Client: The site I am looking at on translation initiation factor 2 subunit alpha (eIF2α) from Pyrococcus abyssi is mostly helical, with lysines and glutamates mixed among leucines and aromatic rings. How does a nanobody cover the greasy parts while satisfying the charges?

The target is: AREYPEEGEFVVATVKRIHNYGAFLELDEYPGKEAFMHISEVASTWVRNIRDYLKEGQKVVAKVIRVDPRKGHIDLSLRRVTQQQRKAKLQEFKRAQKAENLLKLAAEKLGKDFETAWREVWVPLEEEWGEVYAAFEDAAKDGIDVLKGHVPDEWLPVLKEIIDNYVEVPTVTIDAEFEITVPKPNGVEIIKEALIRARDRANKEKDVEVKFTYLGAPRYRIDITAPDYYKAEEVLESIAEEILRVIKEAGGEATLLRKEK

The starting nanobody is: QVQLQESGGGLVQAGGSLRLSCAASGDIFSYFAMGWYRQAPGKEREFVALITSGGSTYYADSVKGRFTISRDNAKNTVYLQMNSLKPEDTAVYYCAADLSGYYWTGSPDEYDYWGQGTQVTVSS

Structure prediction before any mutation:
Amino acid sequence: AREYPEEGEFVVATVKRIHNYGAFLELDEYPGKEAFMHISEVASTWVRNIRDYLKEGQKVVAKVIRVDPRKGHIDLSLRRVTQQQRKAKLQEFKRAQKAENLLKLAAEKLGKDFETAWREVWVPLEEEWGEVYAAFEDAAKDGIDVLKGHVPDEWLPVLKEIIDNYVEVPTVTIDAEFEITVPKPNGVEIIKEALIRARDRANKEKDVEVKFTYLGAPRYRIDITAPDYYKAEEVLESIAEEILRVIKEAGGEATLLRKEK
Amino acid sequence: QVQLQESGGGLVQAGGSLRLSCAASGDIFSYFAMGWYRQAPGKEREFVALITSGGSTYYADSVKGRFTISRDNAKNTVYLQMNSLKPEDTAVYYCAADLSGYYWTGSPDEYDYWGQGTQVTVSS
């Protein structure tokens, strides 16, 4: 919503015109704003031919190194952008574009223009979450009610539909190992049944996935995917408690081997 | 979530033509940038073509002039018309979708959804 970027900000820009001394770019995130990148800021190495580095129409991530709003001058640098900073900015920009496209679909379904969707949904969610896509992810994870009170109620059903269909729930995965022995002729079948039962019970929970992998007697790996680390650990503890109980009742032994936290 | 399904692959003699299709589920297709990639045995997945949500097209140098990407938003389908096929075009062709709607670098990790692939074999 700012008219000009801040010095030090990373921006997405599109190369418009290339000259021997530098290039002019449009700022994708600041409509109508043009910036300049001097040839000395294109790369950290000596640049003999600027066209070896920049193509008209190309999008780049650049750092804003100078802003003069009175004269409308904005200077950009590519050489001052690390690979990590470039990747982070690209991810941020792409997430914003995805959220915008989902909101456009929501507006279309409600018969509202996008300006109304921007004012009533985008602005409040950006203000509260810092990033609209993050609000959509929280709604996918915890339900649409997390948005209640932040956007008009009429948006909630359509946003729920769109978020449920197009926004993946962010998840984490942890792993651990069990050592399990049952000293009986049918011990392997007892272990198999215990693992399957625990896995199937845990997999009934929303957004939880449990897998066992046989590593060679007596070792079994468990992988737990869940919405956050607290839930993943809770599921692990529940599974461990069940497996230890069932195996001990069968005359065997089971131990959970914890890896680094 | 969104599912992509390729079709139209097969065996064709050199110089021939094939048209690949990729159907997308859901009602957000018009916002996708849609791409085609290919992978020959023992090689890395290679960019072939992309059409942005706005209709701009981009092609790998190896296919320019022979392949045409297009989209039909009413049918939620992207097409790859492949003419003047060569044995080196033999590969599994994958459809990919990027909800941001733009062309960035063409890297495979820029895409949100992928299809299962369809085999194209060009005999000499």
């Amino acid at each position: 919503a700012r008219e000009y970027p801040e010095e030090g900000e990373f921006v997405v820009a599109t190369v418009k015109r290339i000259h021997n001394y530098g290039a002019f770019l449009e700022l994708d995130e600041y409509p109508g704003k043009e910036a300049f990148m001097h040839i000395s800021e294109v790369a950290s190495t000596w640049v003999r031919n600027i066209r070896d580095y920049l193509k008209e129409g190309q999008k780049v991530v650049a750092k804003v190194i100078r802003v003069d709003p009175r004269k409308g001058h904005i200077d950009l640098s590519l050489r001052r952008v690390t690979q990590q900073q470039r990747k982070a900015k690209l991810q941020e920009f792409k997430r914003a574009q995805k959220a915008e496209n989902l909101l456009k679909l929501a507006a279309e379904k409600l018969g509202k223009d996008f300006e109304t969707a921007w004012r009533e949904v985008w602005v409040p969610l950006e203000e509260e979450w810092g990033e609209v896509y993050a609000a959509f992810e929280d709604a996918a994870k915890d339900g649409i009610d997390v948005l209640k009170g932040h956007v008009p109620d009429e948006w909630l059903p359509v946003l729920k539909e769109i978020i449920d269909n197009y926004v993946e729930v962010p998840t984490v995965t942890i792993d651990a190992e069990f050592e399990i022995t049952v000293p009986k002729p049918n011990g392997v079948e007892i272990i198999k049944e215990a693992l399957i039962r625990a896995r199937d019970r845990a997999n009934k929970e929303k957004d939880v996935e449990v897998k066992f992998t046989y590593l060679g007697a007596p070792r079994y790996r468990i992988d737990i995917t869940a919405p956050d680390y607290y839930k993943a650990e809770e599921v692990l503890e529940s599974i461990a408690e069940e497996i230890l109980r069932v195996i001990k009742e069968a005359g065997g032994e089971a131990t959970l081997l914890r890896k680094e936290k | 979530q969104v599912q992509l399904q390729e079709s139209g692959g097969g065996l064709v003699q050199a110089g021939g033509s094939l048209r690949l299709s990729c159907a997308a589920s859901g009602d957000i297709f018009s916002y996708f940038a849609m791409g085609w990639y290919r992978q020959a045995p023992g090689k890395e997945r290679e960019f072939v073509a992309l059409i942005t949500s706005g209709g701009s097209t981009y092609y790998a140098d190896s296919v320019k002039g022979r392949f045409t990407i297009s989209r039909d938003n009413a049918k939620n389908t992207v097409y790859l018309q492949m003419n003047s096929l060569k044995p080196e075009d033999t590969a599994v062709y994958y459809c990919a979708a990027d909800l941001s709607g733009y062309y960035w670098t063409g890297s495979p990790d820029e895409y949100d959804y992928w299809g299962q692939g369809t085999q194209v074999t060009v005999s000499s």

Consultant: Every structure and binding effect here comes from computation rather than experiment. Numbering runs sequentially along each chain, without an antibody scheme.

At the start, the binder's D27, D98 and D112 form salt bridges with target K109, K94 and K98, respectively. In CDR1, I28 rests on target L102, L105 and Y166. In CDR3, L99 lies against target K98 and L102, while W104 covers target V12, K59, L90, F93 and K94. Each step is compared with the parent, the best design so far.

Client: What does S100→Y + W104→L do in CDR3?

Consultant: Predicted binding is greatly reduced. In the parent, S100 sits against target K94 and W104 covers its patch. The variant has no reliable pose, so its contacts cannot be read, and neither swap can be blamed alone. Both are dropped.

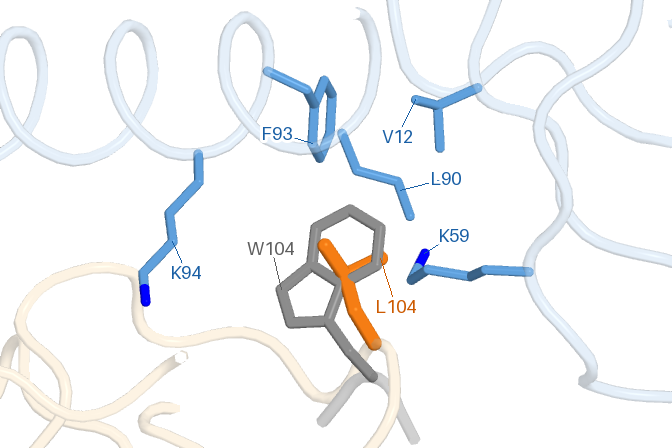
W104→L beside target V12, K59, L90, F93 and K94, with the old side chain gray, the new one orange and target residues blue. Each close-up shows one of several predicted models, with close polar atoms joined by dashes; some don't hold up in repeat predictions, and the text doesn't count them.

Client: And I28→D + W104→M?

Consultant: Predicted affinity is about the same. Aspartate gives up the isoleucine's nonpolar contacts and sits near the like charge of target E108. Methionine keeps target K59, L90 and F93 but loses V12 and K94. New packing of binder D27 against target K109 and Y166 may help compensate. The parent stays.

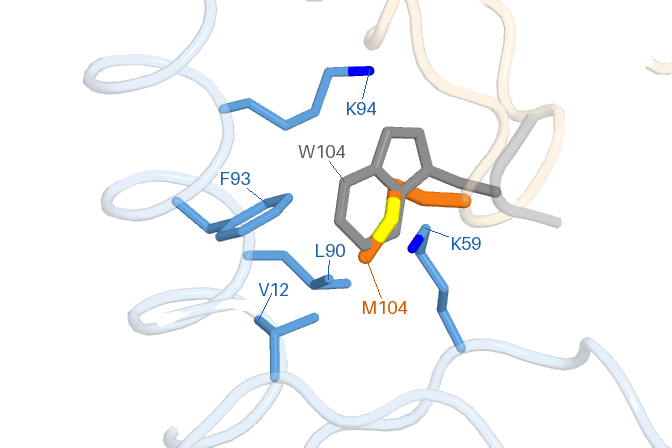
W104→M with target V12, K59, L90, F93 and K94.

Client: What about S30→R + L50→T?

Consultant: This design is more likely to bind, by the model, and becomes the parent. In CDR1, S30 has no lasting contact, whereas the long, positive arginine forms a salt bridge with target E108. Position 50, in CDR2, has no steady partner either way. Binder Y102 also gains target F93, while I28 loses target L102. The bridge is the plausible cause, though the swaps are not separated.

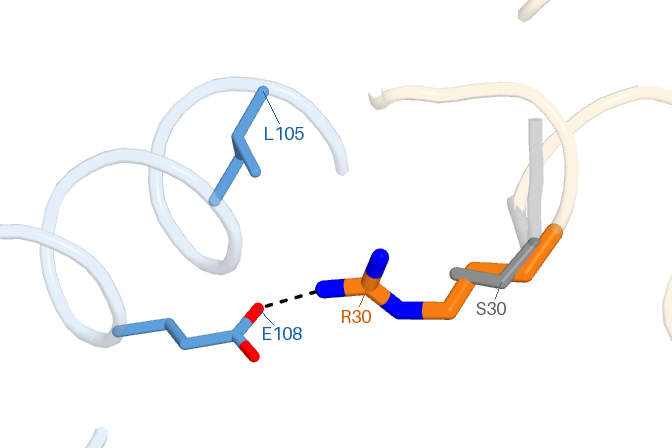
S30→R with target L105 and E108.

Client: How does S107→T fare?

Consultant: Predicted affinity is lower, so the parent stands. Neither side chain at this CDR3 position holds the target steadily. Binder Y102 loses target F93, while binder I28 and D112 gain packing on target L102 and K98. The added methyl may shift the loop, but the contacts offer no clear explanation.

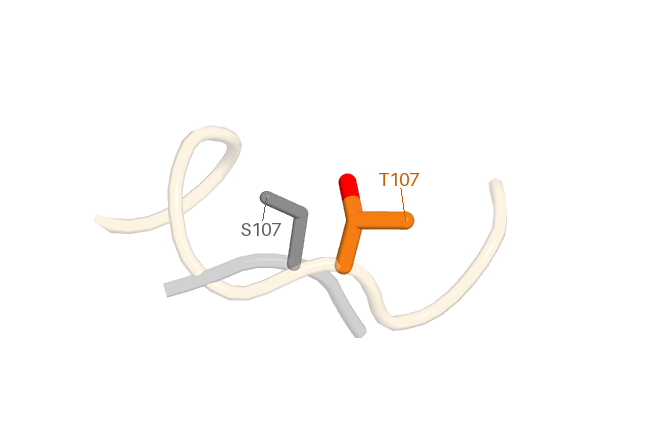
S107→T, with no target residue near enough to draw.

Client: And W104→F + S107→T?

Consultant: Predicted binding is improved, and both swaps are carried forward. Phenylalanine touches the same target residues as tryptophan, and T107 still lacks a steady contact. Since S107→T alone does worse on the same parent, the gain points to F104, at least alongside T107. Perhaps the smaller, wholly nonpolar ring fits better among the hydrophobic side chains and lysine stems.

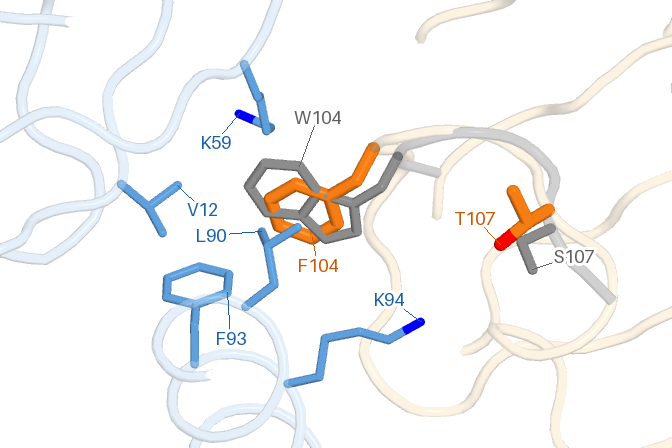
W104→F + S107→T with target V12, K59, L90, F93 and K94.

Client: What happens with F104→L?

Consultant: Predicted binding is essentially unchanged, and F104 stays. Of the ring's partners, leucine retains only target F93, but new hydrogen bonds, from the binder's S100 backbone to target N101 and from Y102 to target Q97, may offset that. Leucine is tolerated here, which suggests that the first step's large drop involves S100→Y or the combination.

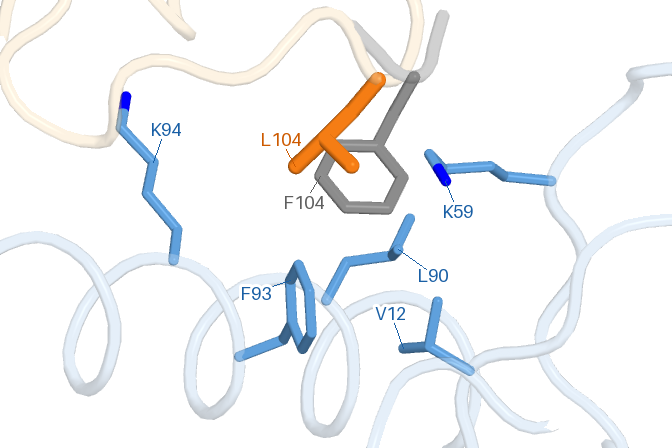
F104→L with target V12, K59, L90, F93 and K94.

Client: What about S56→E, in CDR2?

Consultant: The design is about as likely to bind as its parent, by the model. Neither residue engages the target steadily, so the added charge finds no lysine partner. The swap is not kept.

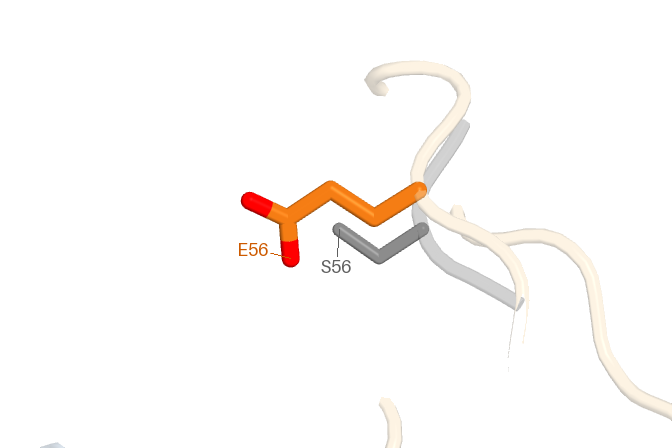
S56→E, with no target residue close enough to show.

Client: And T105→P, in CDR3?

Consultant: Predicted affinity holds level, so the parent remains. Proline, like threonine, only grazes target R86. Binder T107 gains contacts with target R86 and L90, and D109 forms a salt bridge with target K94, while the binder's E110 backbone loses its hydrogen bond to that lysine. Extra contacts need not bring a net gain.

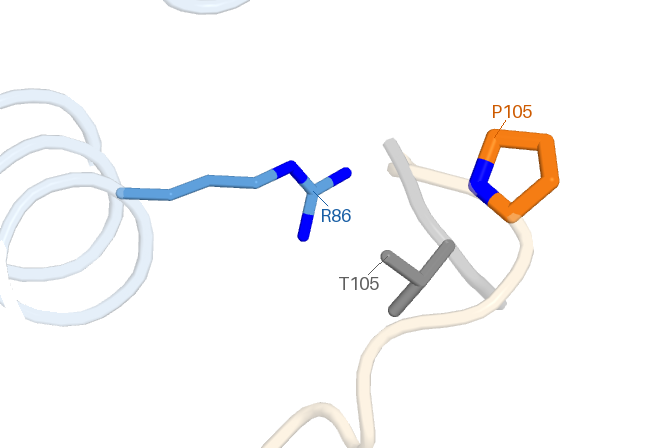
T105→P with target R86.

Client: How about T50→A + Y103→W?

Consultant: There is no real change in predicted binding, and neither swap is kept. Position 50 still has no steady partner, and either ring at CDR3 position 103 merely brushes target K59. A salt bridge appears between binder E110 and target K94, without evident benefit.

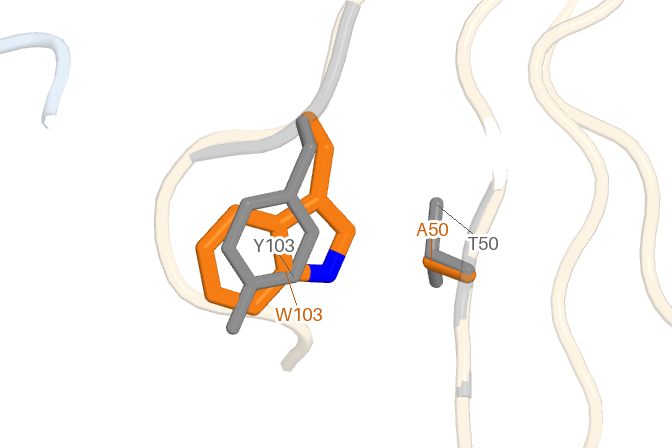
T50→A + Y103→W, with no target residue within drawing range.

Client: What does Y103→W + T105→P give?

Consultant: Predicted affinity is slightly higher, making this the parent. Position 103 loses its faint touch on target K59, while 105 goes from grazing target R86 to making a backbone hydrogen bond with it. Binder S100 gains target K98, and E110 loses its backbone bond to target K94. Neither swap helps in its earlier setting, so they may act together, with proline's rigid ring perhaps orienting its carbonyl toward the arginine.

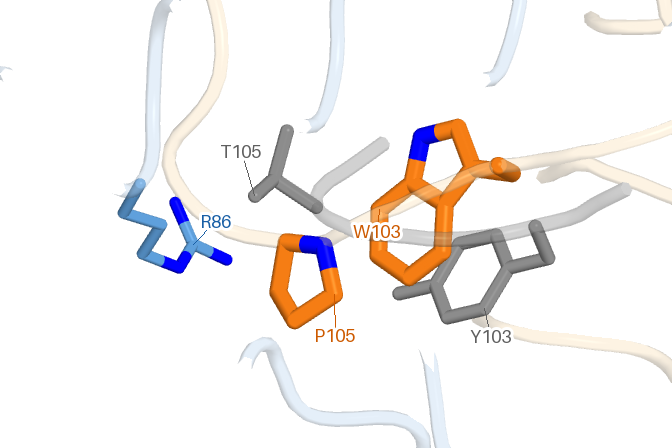
Y103→W + T105→P with target R86.

Client: And the reversal, T107→S?

Consultant: Predicted binding stays about the same, and T107 is retained. Both side chains only skim target R86 and L90. The earlier cost of threonine does not show here, so it seems to depend on the surrounding loop.

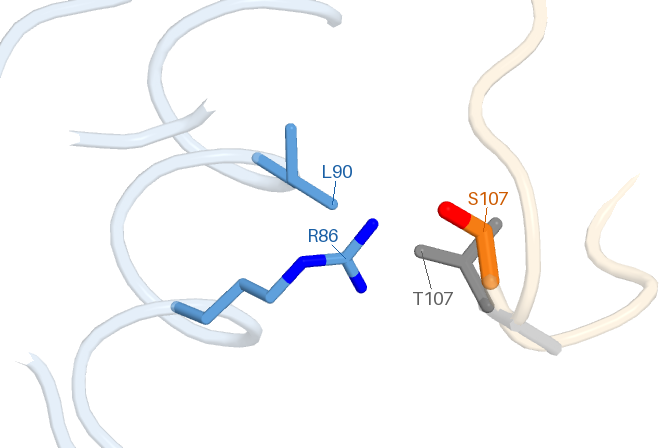
T107→S with target R86 and L90.

Client: What about T50→A + P105→E + T107→I?

Consultant: By the model, binding is about equally likely, and the parent stays. Glutamate preserves the backbone hydrogen bond to target R86, so that bond does not require proline. Isoleucine loses threonine's light touch on target R86 and L90, and position 50 remains unengaged.

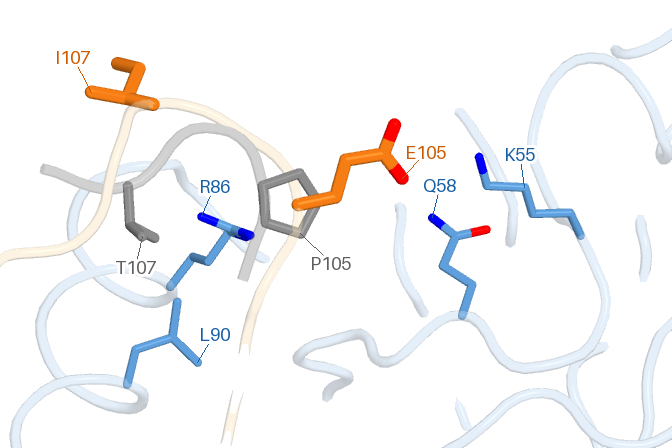
P105→E + T107→I with target K55, Q58, R86 and L90.

Client: And A33→T + T50→A + P105→E?

Consultant: Predicted binding is slightly reduced, so these are set aside. E105 makes a salt bridge with target R86 in place of the backbone bond, and binder S100 loses target K98. Neither 33, in CDR1, nor 50 has a steady contact before or after. Because T50→A and P105→E also occur in the previous, neutral step, the difference may lie with A33→T or position 107.

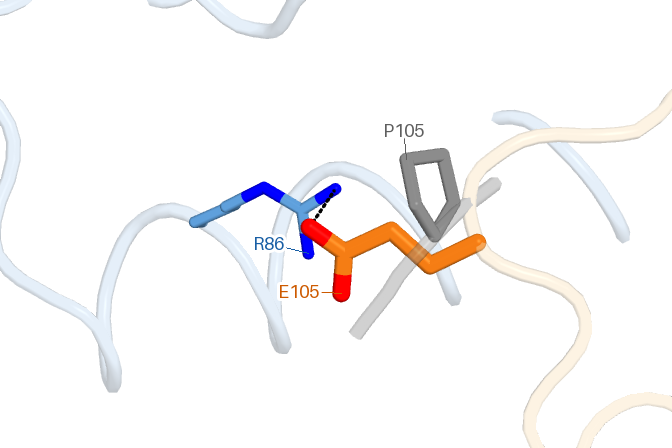
P105→E with target R86.

Client: What does F104→Q do?

Consultant: Predicted affinity is lower, and the parent keeps F104. Glutamine lies against target Q58 and K59 and hydrogen-bonds to the K59 backbone, leaving V12, L90, F93 and K94. The loop rearranges: binder Y102 trades target Q97 for L90 and K94, and G106 replaces P105 in bonding to target R86. A polar amide is probably a poor cover for this greasy patch.

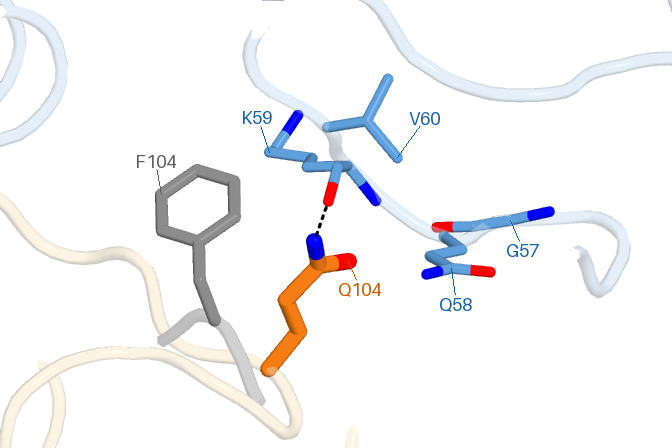
F104→Q with target G57, Q58, K59 and V60, the old binder overlaid on the new pose.

Client: Which design comes out best overall?

Consultant: The one carrying S30→R + L50→T + Y103→W + W104→F + T105→P + S107→T. Its predicted binding is far better than the start's, and its interface is modelled with confidence.

Its sequence is: QVQLQESGGGLVQAGGSLRLSCAASGDIFRYFAMGWYRQAPGKEREFVATITSGGSTYYADSVKGRFTISRDNAKNTVYLQMNSLKPEDTAVYYCAADLSGYWFPGTPDEYDYWGQGTQVTVSS

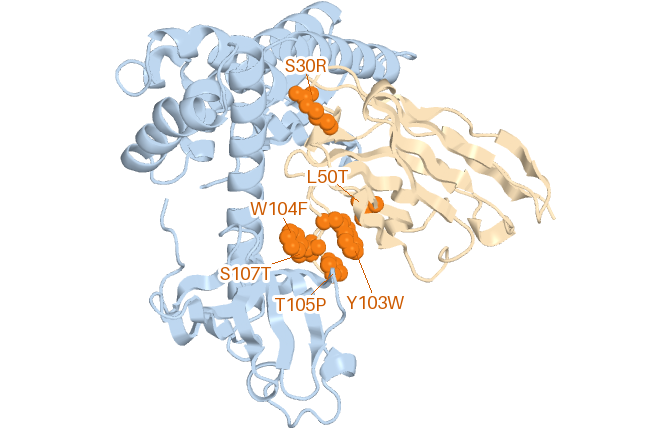
The whole final complex, with the target pale blue, the binder pale orange and side chains that differ from the start as orange spheres.

Client: So what does this target want from a binder?

Consultant: The predictions favor a hydrophobic side chain at binder 104, over target V12, K59, L90, F93 and K94. Phenylalanine does better than tryptophan, and leucine about matches phenylalanine. They also favor complementary charges: binder D27, D98 and D112 facing target K109, K94 and K98, and probably arginine at 30 facing target E108.

Binder I28, Y31, L99 and Y102 supply aliphatic and aromatic packing along the helical surface. Of these and the three aspartates, only I28 is varied, and its replacement is tolerated within a pair of swaps. A backbone hydrogen bond from binder 105 to target R86 may add a little.

The predictions argue against a polar side chain such as glutamine at binder 104 and, less certainly, against bulk at 100. They give no reward for a charge without a partner, as at binder 56.